Q: What surface does this nanobody cover on its target, a helix-turn-helix DNA-binding domain protein from an unclassified Caudoviricetes virus?

A: It covers an arginine-rich helix and the neighbouring strands and loop, mainly with CDR1 and CDR3. All structures and outcomes here are computed, not measured.

Q: The target's sequence is MSTSHMDMSGQILAALRRKAEAMTVGEVVDAVHRASGIRWHRSSVERALRRMVAGGMVDAVRQEAGSPRFEVTQ

The starting binder, numbered sequentially rather than by an antibody scheme, is QVQLVESGGGLVQAGGSLRLACIASGRTSSIYDMAWFRQAPGKEREFVAAIRWSDGSTYYGESVKGRFTISRDNAKNTVYLQMNRLKPEDTAVYFCAATVIPPREYDELEQWEFWGQGTQVTVSS

In the binder's CDR3, Val100 packs on the target's Val53 and Ala60, and Glu113 forms a salt bridge with its Arg50. Val100→Leu/Glu113→Gln: keep or toss, binding-wise?

A: Toss; predicted binding is far worse, with no reliable pose. Leucine may crowd the site, and glutamine gives up the charge pairing, but their effects cannot be separated.

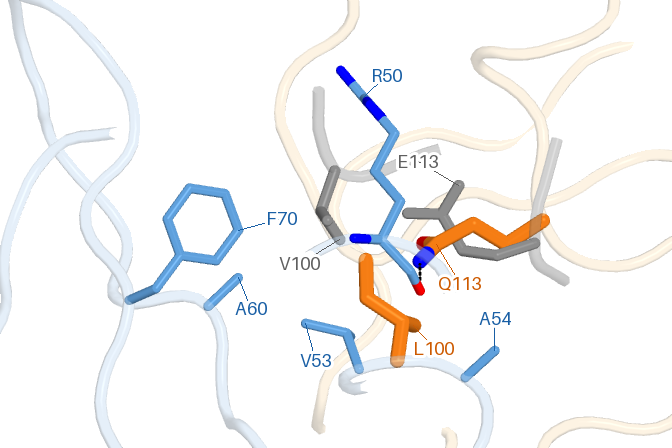
Val100→Leu/Glu113→Gln near the target's Arg50, Val53 and Ala60, with old side chains gray, new ones orange and target residues blue. Only one of the repeated predictions is pictured each time, with dashes for its possible hydrogen bonds; the text follows the consensus of the predictions, so the two can differ.

Q: Pro102 in CDR3 only grazes the target's Arg50. Would Pro102→Asp loosen the grip?

A: Yes, the predicted grip loosens sharply, and the binder finds no convincing placement. Proline restricts the backbone, so it may hold CDR3 in shape despite touching so little.

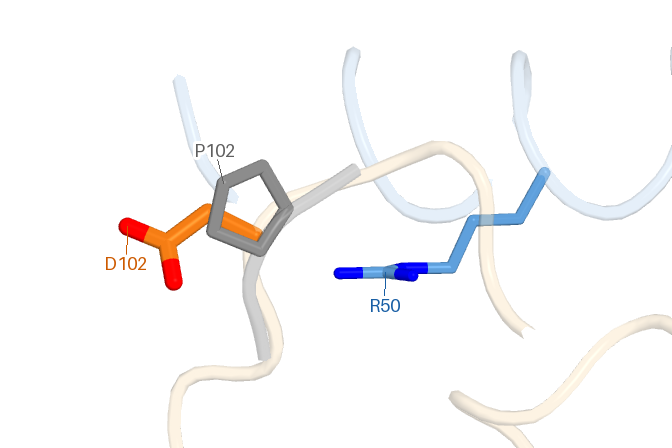
Pro102→Asp laid onto the earlier pose, beside the target's Arg50.

Q: Asp33 in CDR1 has no steady target contact. Ile101 in CDR3 packs on the target's Glu46, Arg50 and Phe70, with a backbone hydrogen bond to Arg50. Is Asp33→Glu/Ile101→Leu worth adopting?

A: Yes, predicted binding improves greatly, making this the running best. Leu101 loses that hydrogen bond but extends its packing to the target's Val25 and Pro68, while the binder's Val100 gains Phe70. Glu33 still has no steady contact. Leucine's shape probably suits this largely nonpolar patch, though neither mutation is tested alone.

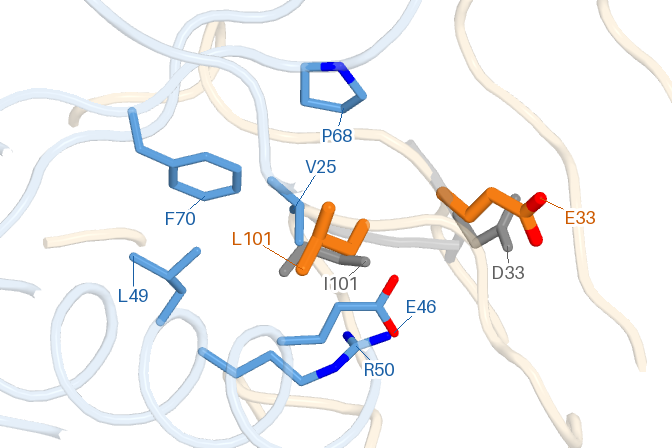
Asp33→Glu/Ile101→Leu, with the target's Val25, Glu46, Arg50, Pro68 and Phe70.

Q: Ser30 in CDR1 rests on the target's Ala60, and Val100 on its Val53, Ala60 and Phe70. Keep or toss Ser30→Asp/Val100→Tyr?

A: Toss; modelled binding falls steeply, leaving no dependable pose. Tyrosine may be too bulky, or aspartate may be repelled by the target's nearby Asp59.

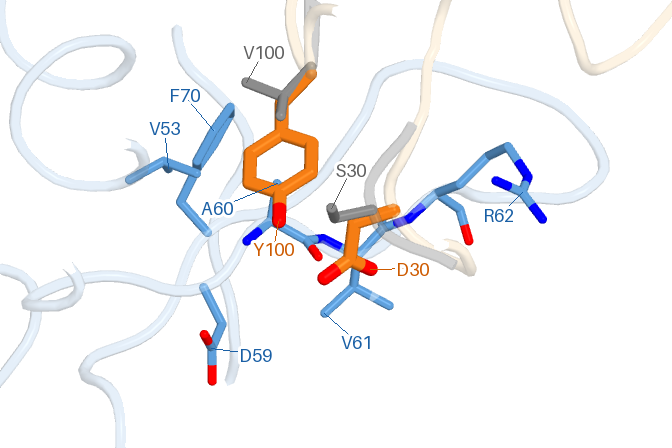
Ser30→Asp/Val100→Tyr laid onto the earlier pose, near the target's Val53, Asp59, Ala60 and Phe70.

Q: With Val100 on that same nonpolar patch, would Val100→Thr alone lose grip?

A: Yes, the expected loss is large, and the pose becomes uncertain. Threonine has nearly valine's shape but replaces a methyl with a hydroxyl. Burying that polar group without a hydrogen-bond partner is the likely cost.

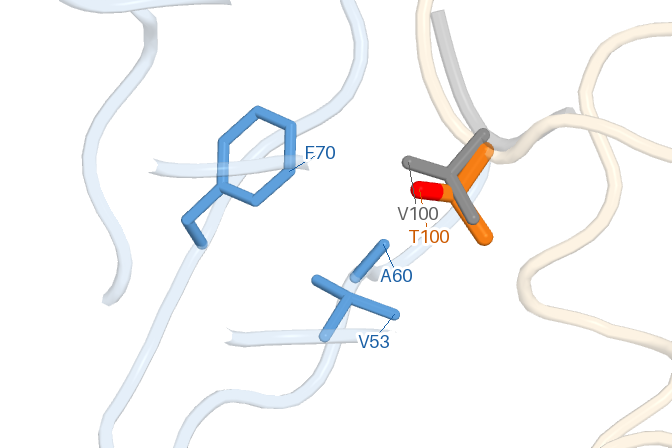
Val100→Thr laid onto the earlier pose, against the target's Val53, Ala60 and Phe70.

Q: Ser29 in CDR1 hydrogen-bonds to the target's Arg62, backbone to backbone, and Val100 packs as before. Would Ser29→Gly/Val100→Leu be worth keeping?

A: No, predicted binding declines heavily, with no settled pose. Glycine may make CDR1 too flexible. Leu100 has now appeared in two poor variants, suggesting a tight space, although it is never isolated.

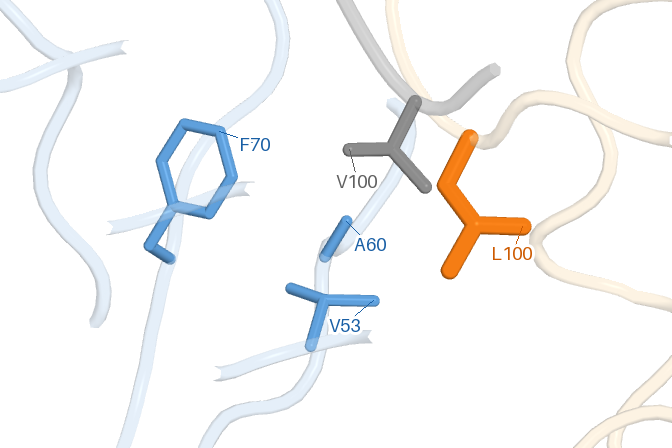
Val100→Leu beside the target's Val53, Ala60 and Phe70.

Q: Ser29 again pairs with the target's Arg62, while Gln111 in CDR3 packs on its Arg50 and makes a backbone hydrogen bond to it. Ser29→Leu/Gln111→Lys: keep or toss?

A: Toss; computed binding is much weaker, and no clear pose emerges. Lysine would bring positive charge next to Arg50, a plausible problem, but leucine could share the blame.

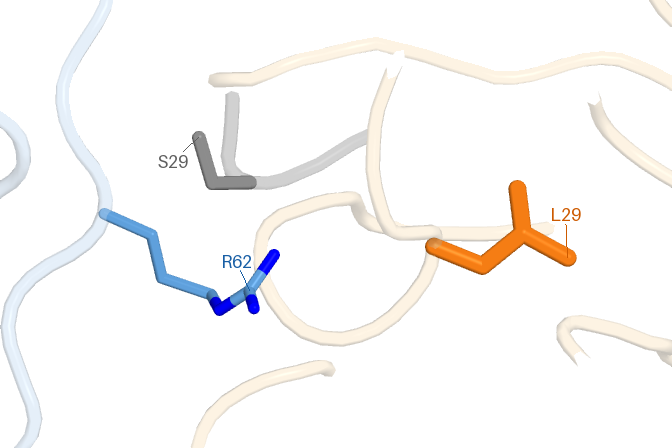
Ser29→Leu laid onto the earlier pose, near the target's Arg62.

Q: Glu113 packs on the target's Arg50 and Ala54 and still forms the salt bridge with Arg50. Would Glu113→Ile loosen the grip?

A: No, the predicted grip tightens, and this becomes the running best. Ile113 packs on the target's Arg50, Val53 and Ala54. The salt bridge goes, as does a hydrogen bond from the binder's Thr99 to Arg50. Covering the helix's nonpolar surface apparently outweighs both, perhaps because water competes for such polar interactions.

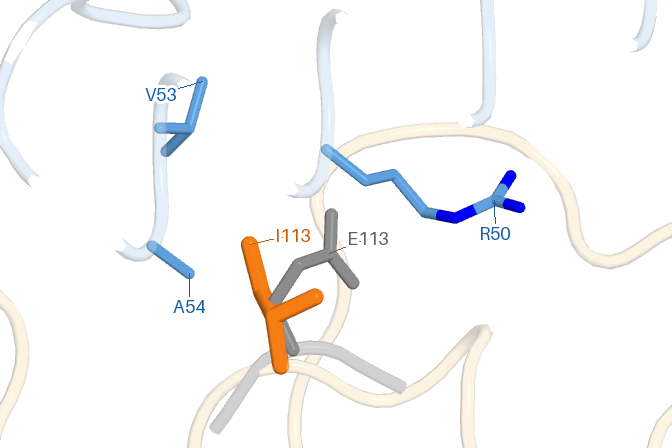
Glu113→Ile against the target's Arg50, Val53 and Ala54.

Q: Leu101 now touches the target's Val25, Glu46 and Phe70, and Gln111 leans on its Arg50. Is Leu101→Lys/Gln111→Trp worth adopting?

A: No, predicted binding drops a long way, with no trustworthy placement. Although lysine might pair with Glu46, it would put a charge against Val25 and Phe70. Tryptophan's bulk could also interfere.

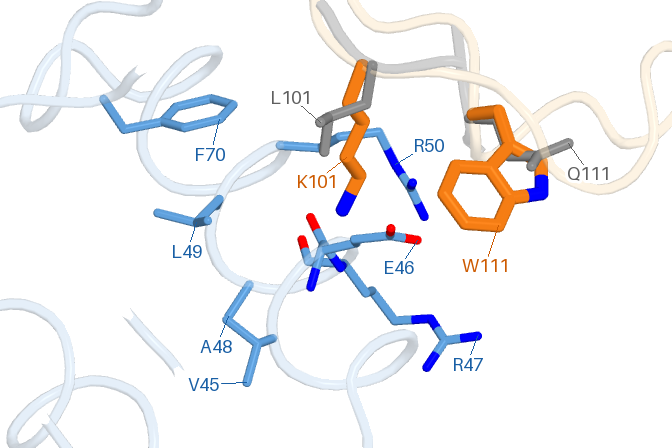
Leu101→Lys/Gln111→Trp laid onto the earlier pose, near the target's Glu46, Arg50 and Phe70.

Q: Ile113 lies across the target's Arg50, Val53 and Ala54. Keep or toss Ile113→Asp?

A: Toss; modelled binding is far worse. Asp113 restores the salt bridge with Arg50, and the binder's Thr99 regains its hydrogen bond. However, position 113 loses the target's Val53 and Ala54, and the binder's Val100 also loses Val53. Nonpolar coverage again seems to matter more than charge pairing here.

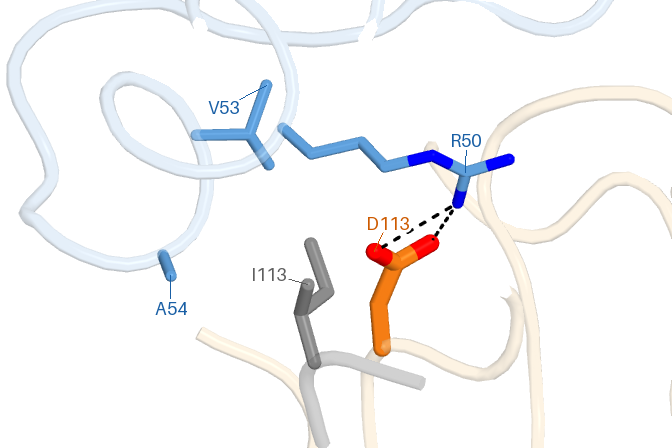
Ile113→Asp beside the target's Arg50, Val53 and Ala54.

Q: Ser29 holds the target's Arg62 through its backbone, and Ser54 in CDR2 has no steady contact. Would Ser29→His/Ser54→Thr lose grip?

A: No, the grip is predicted to tighten, so both mutations join the running best. His29 keeps the backbone bond, hydrogen-bonds to the target's Asp59 and packs on Asp59 and Val61. The binder's Thr54 packs on Arg62, and its Ser30 gains a hydrogen bond to Asp59. Both larger side chains reach more target surface, so either could contribute.

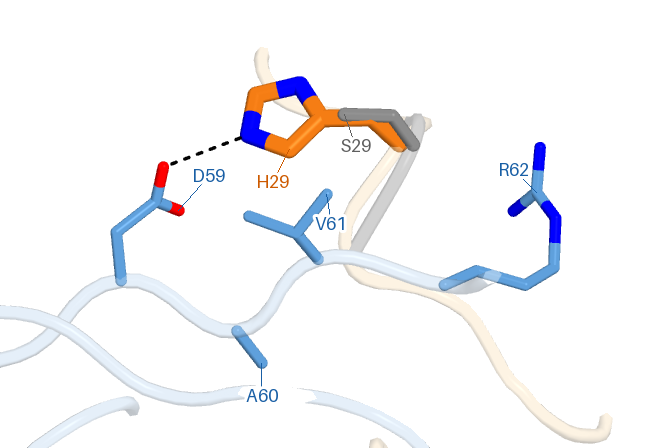
Ser29→His along the target's Asp59, Ala60, Val61 and Arg62.

Q: Glu110 in CDR3 just brushes the target's Arg47 and Arg50. Would Glu110→Asp be worth keeping?

A: Not especially; predicted binding barely changes, and the running best stands. Aspartate is equally remote from those arginines and keeps the same charge, which probably explains the tie.

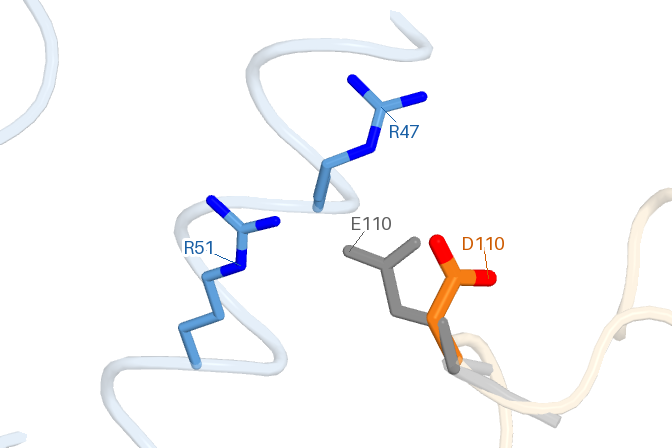
Glu110→Asp near the target's Arg47 and Arg51.

Q: Ile31 in CDR1 makes a backbone hydrogen bond to the target's Arg62, and Ile113 covers its Arg50, Val53 and Ala54. Ile31→Trp/Ile113→Arg: keep or toss?

A: Toss; expected binding is far weaker, with no well-defined pose. Arginine would place like charge beside Arg50 and disturb the nonpolar packing, while tryptophan might distort CDR1. Either could be responsible.

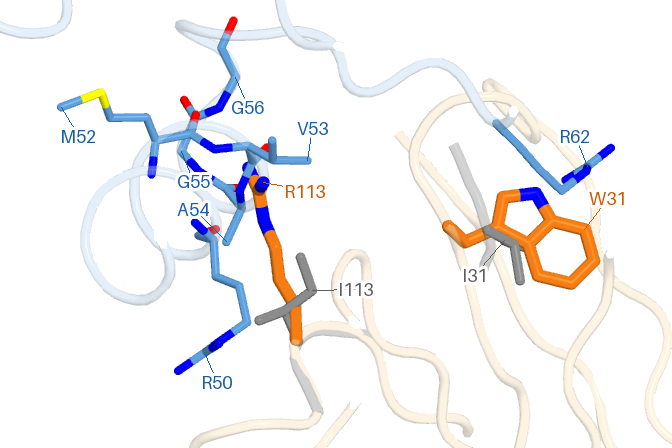
Ile31→Trp/Ile113→Arg laid onto the earlier pose, near the target's Arg50, Val53, Ala54 and Arg62.

Q: His29 contacts the target's Asp59, Val61 and Arg62. Would His29→Trp loosen the grip?

A: No, the predicted grip stays about the same, and histidine remains. Trp29 keeps the hydrogen bond to Asp59, the packing on Val61 and the backbone bond with Arg62, though it no longer packs on Asp59. Both rings offer an NH donor, which may explain why either serves.

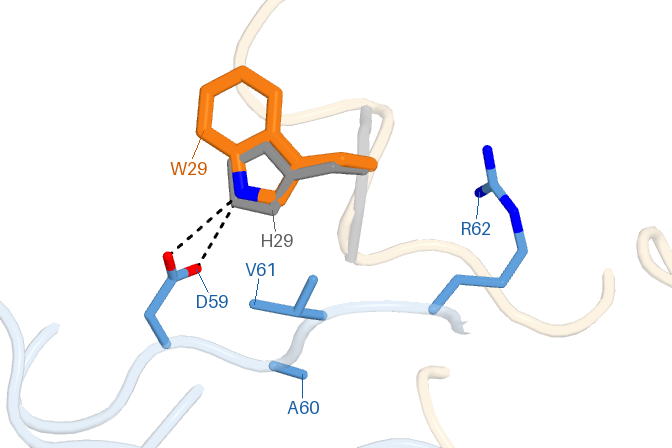
His29→Trp beside the target's Asp59, Val61 and Arg62.

Q: Leu101 packs on the target's Val25, Glu46, Pro68 and Phe70, while Glu110 hardly reaches its Arg47 and Arg50. Is Leu101→Asn/Glu110→Asn worth adopting?

A: No, computed binding declines severely, and the pose is unreliable. A polar amide on that mostly nonpolar patch is the likelier cause, but losing negative charge near the arginines may also count.

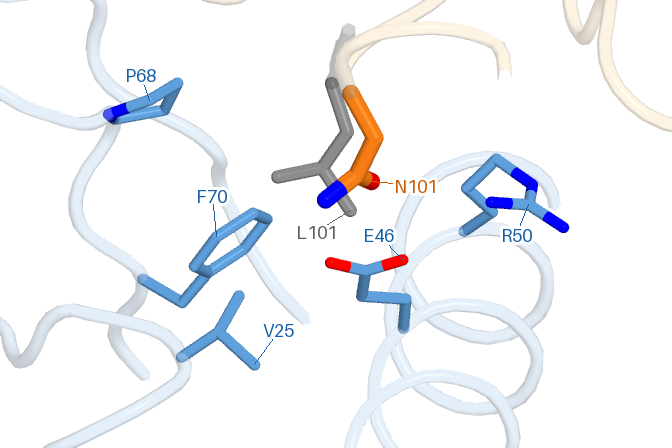
Leu101→Asn laid onto the earlier pose, among the target's Val25, Glu46, Pro68 and Phe70.

Q: Gln111 packs on the target's Arg50. Keep or toss Gln111→Glu?

A: Either; predicted binding is essentially unaffected, so glutamine stays. Glu111 trades the packing for a salt bridge with Arg50. The cost of stripping water from the charges may cancel their attraction.

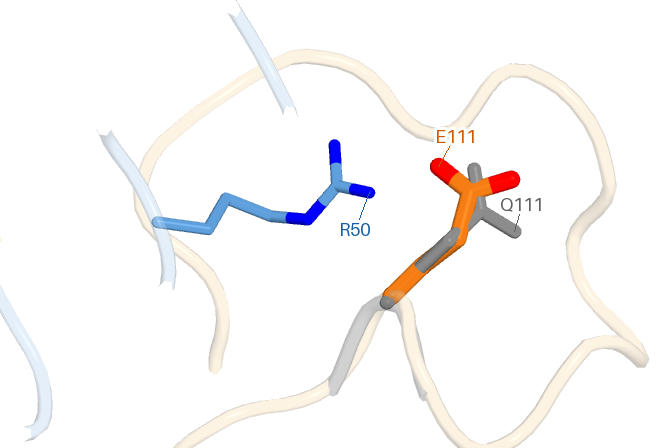
Gln111→Glu beside the target's Arg50.

Q: Which design comes out best overall?

A: The one carrying Ser29→His/Asp33→Glu/Ser54→Thr/Ile101→Leu/Glu113→Ile. It has a confidently modelled interface and is predicted to bind far better than the start. Its sequence is QVQLVESGGGLVQAGGSLRLACIASGRTHSIYEMAWFRQAPGKEREFVAAIRWTDGSTYYGESVKGRFTISRDNAKNTVYLQMNRLKPEDTAVYFCAATVLPPREYDELEQWIFWGQGTQVTVSS

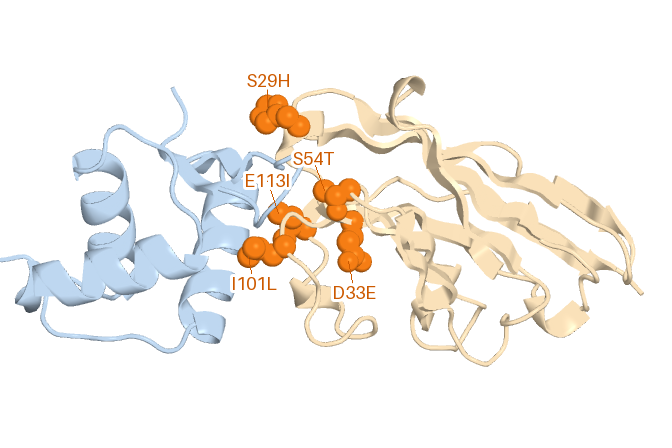
The final complex, with the target pale blue, the binder pale orange and side chains that differ from the start shown as orange spheres.

Q: What does this target want from a binder?

A: The predictions favor well-fitted nonpolar side chains in CDR3: Val100 against the target's Val53, Ala60 and Phe70, Leu101 against its Val25, Pro68 and Phe70, and Ile113 across its Arg50, Val53 and Ala54. Pro102 appears to support that loop.

In CDR1, they favor backbone hydrogen bonds to the target's Arg62 and a ring at position 29 that can donate a hydrogen bond to its Asp59. The binder's Arg27 and Arg104 pair with the target's Asp59 and Glu46, and its Trp53 and Thr54 pack on Arg62, though none of these is tested separately. Binder positions 110 and 111 tolerate the conservative swaps tried.

The predictions argue against polar or charged side chains at binder positions 100, 101 and 113, and against replacing Pro102. Variants with multiple mutations also suggest, less firmly, avoiding extra bulk at position 100 and positive charge near the target's Arg50. Above all, they disfavor giving up nonpolar packing to gain a salt bridge with that arginine.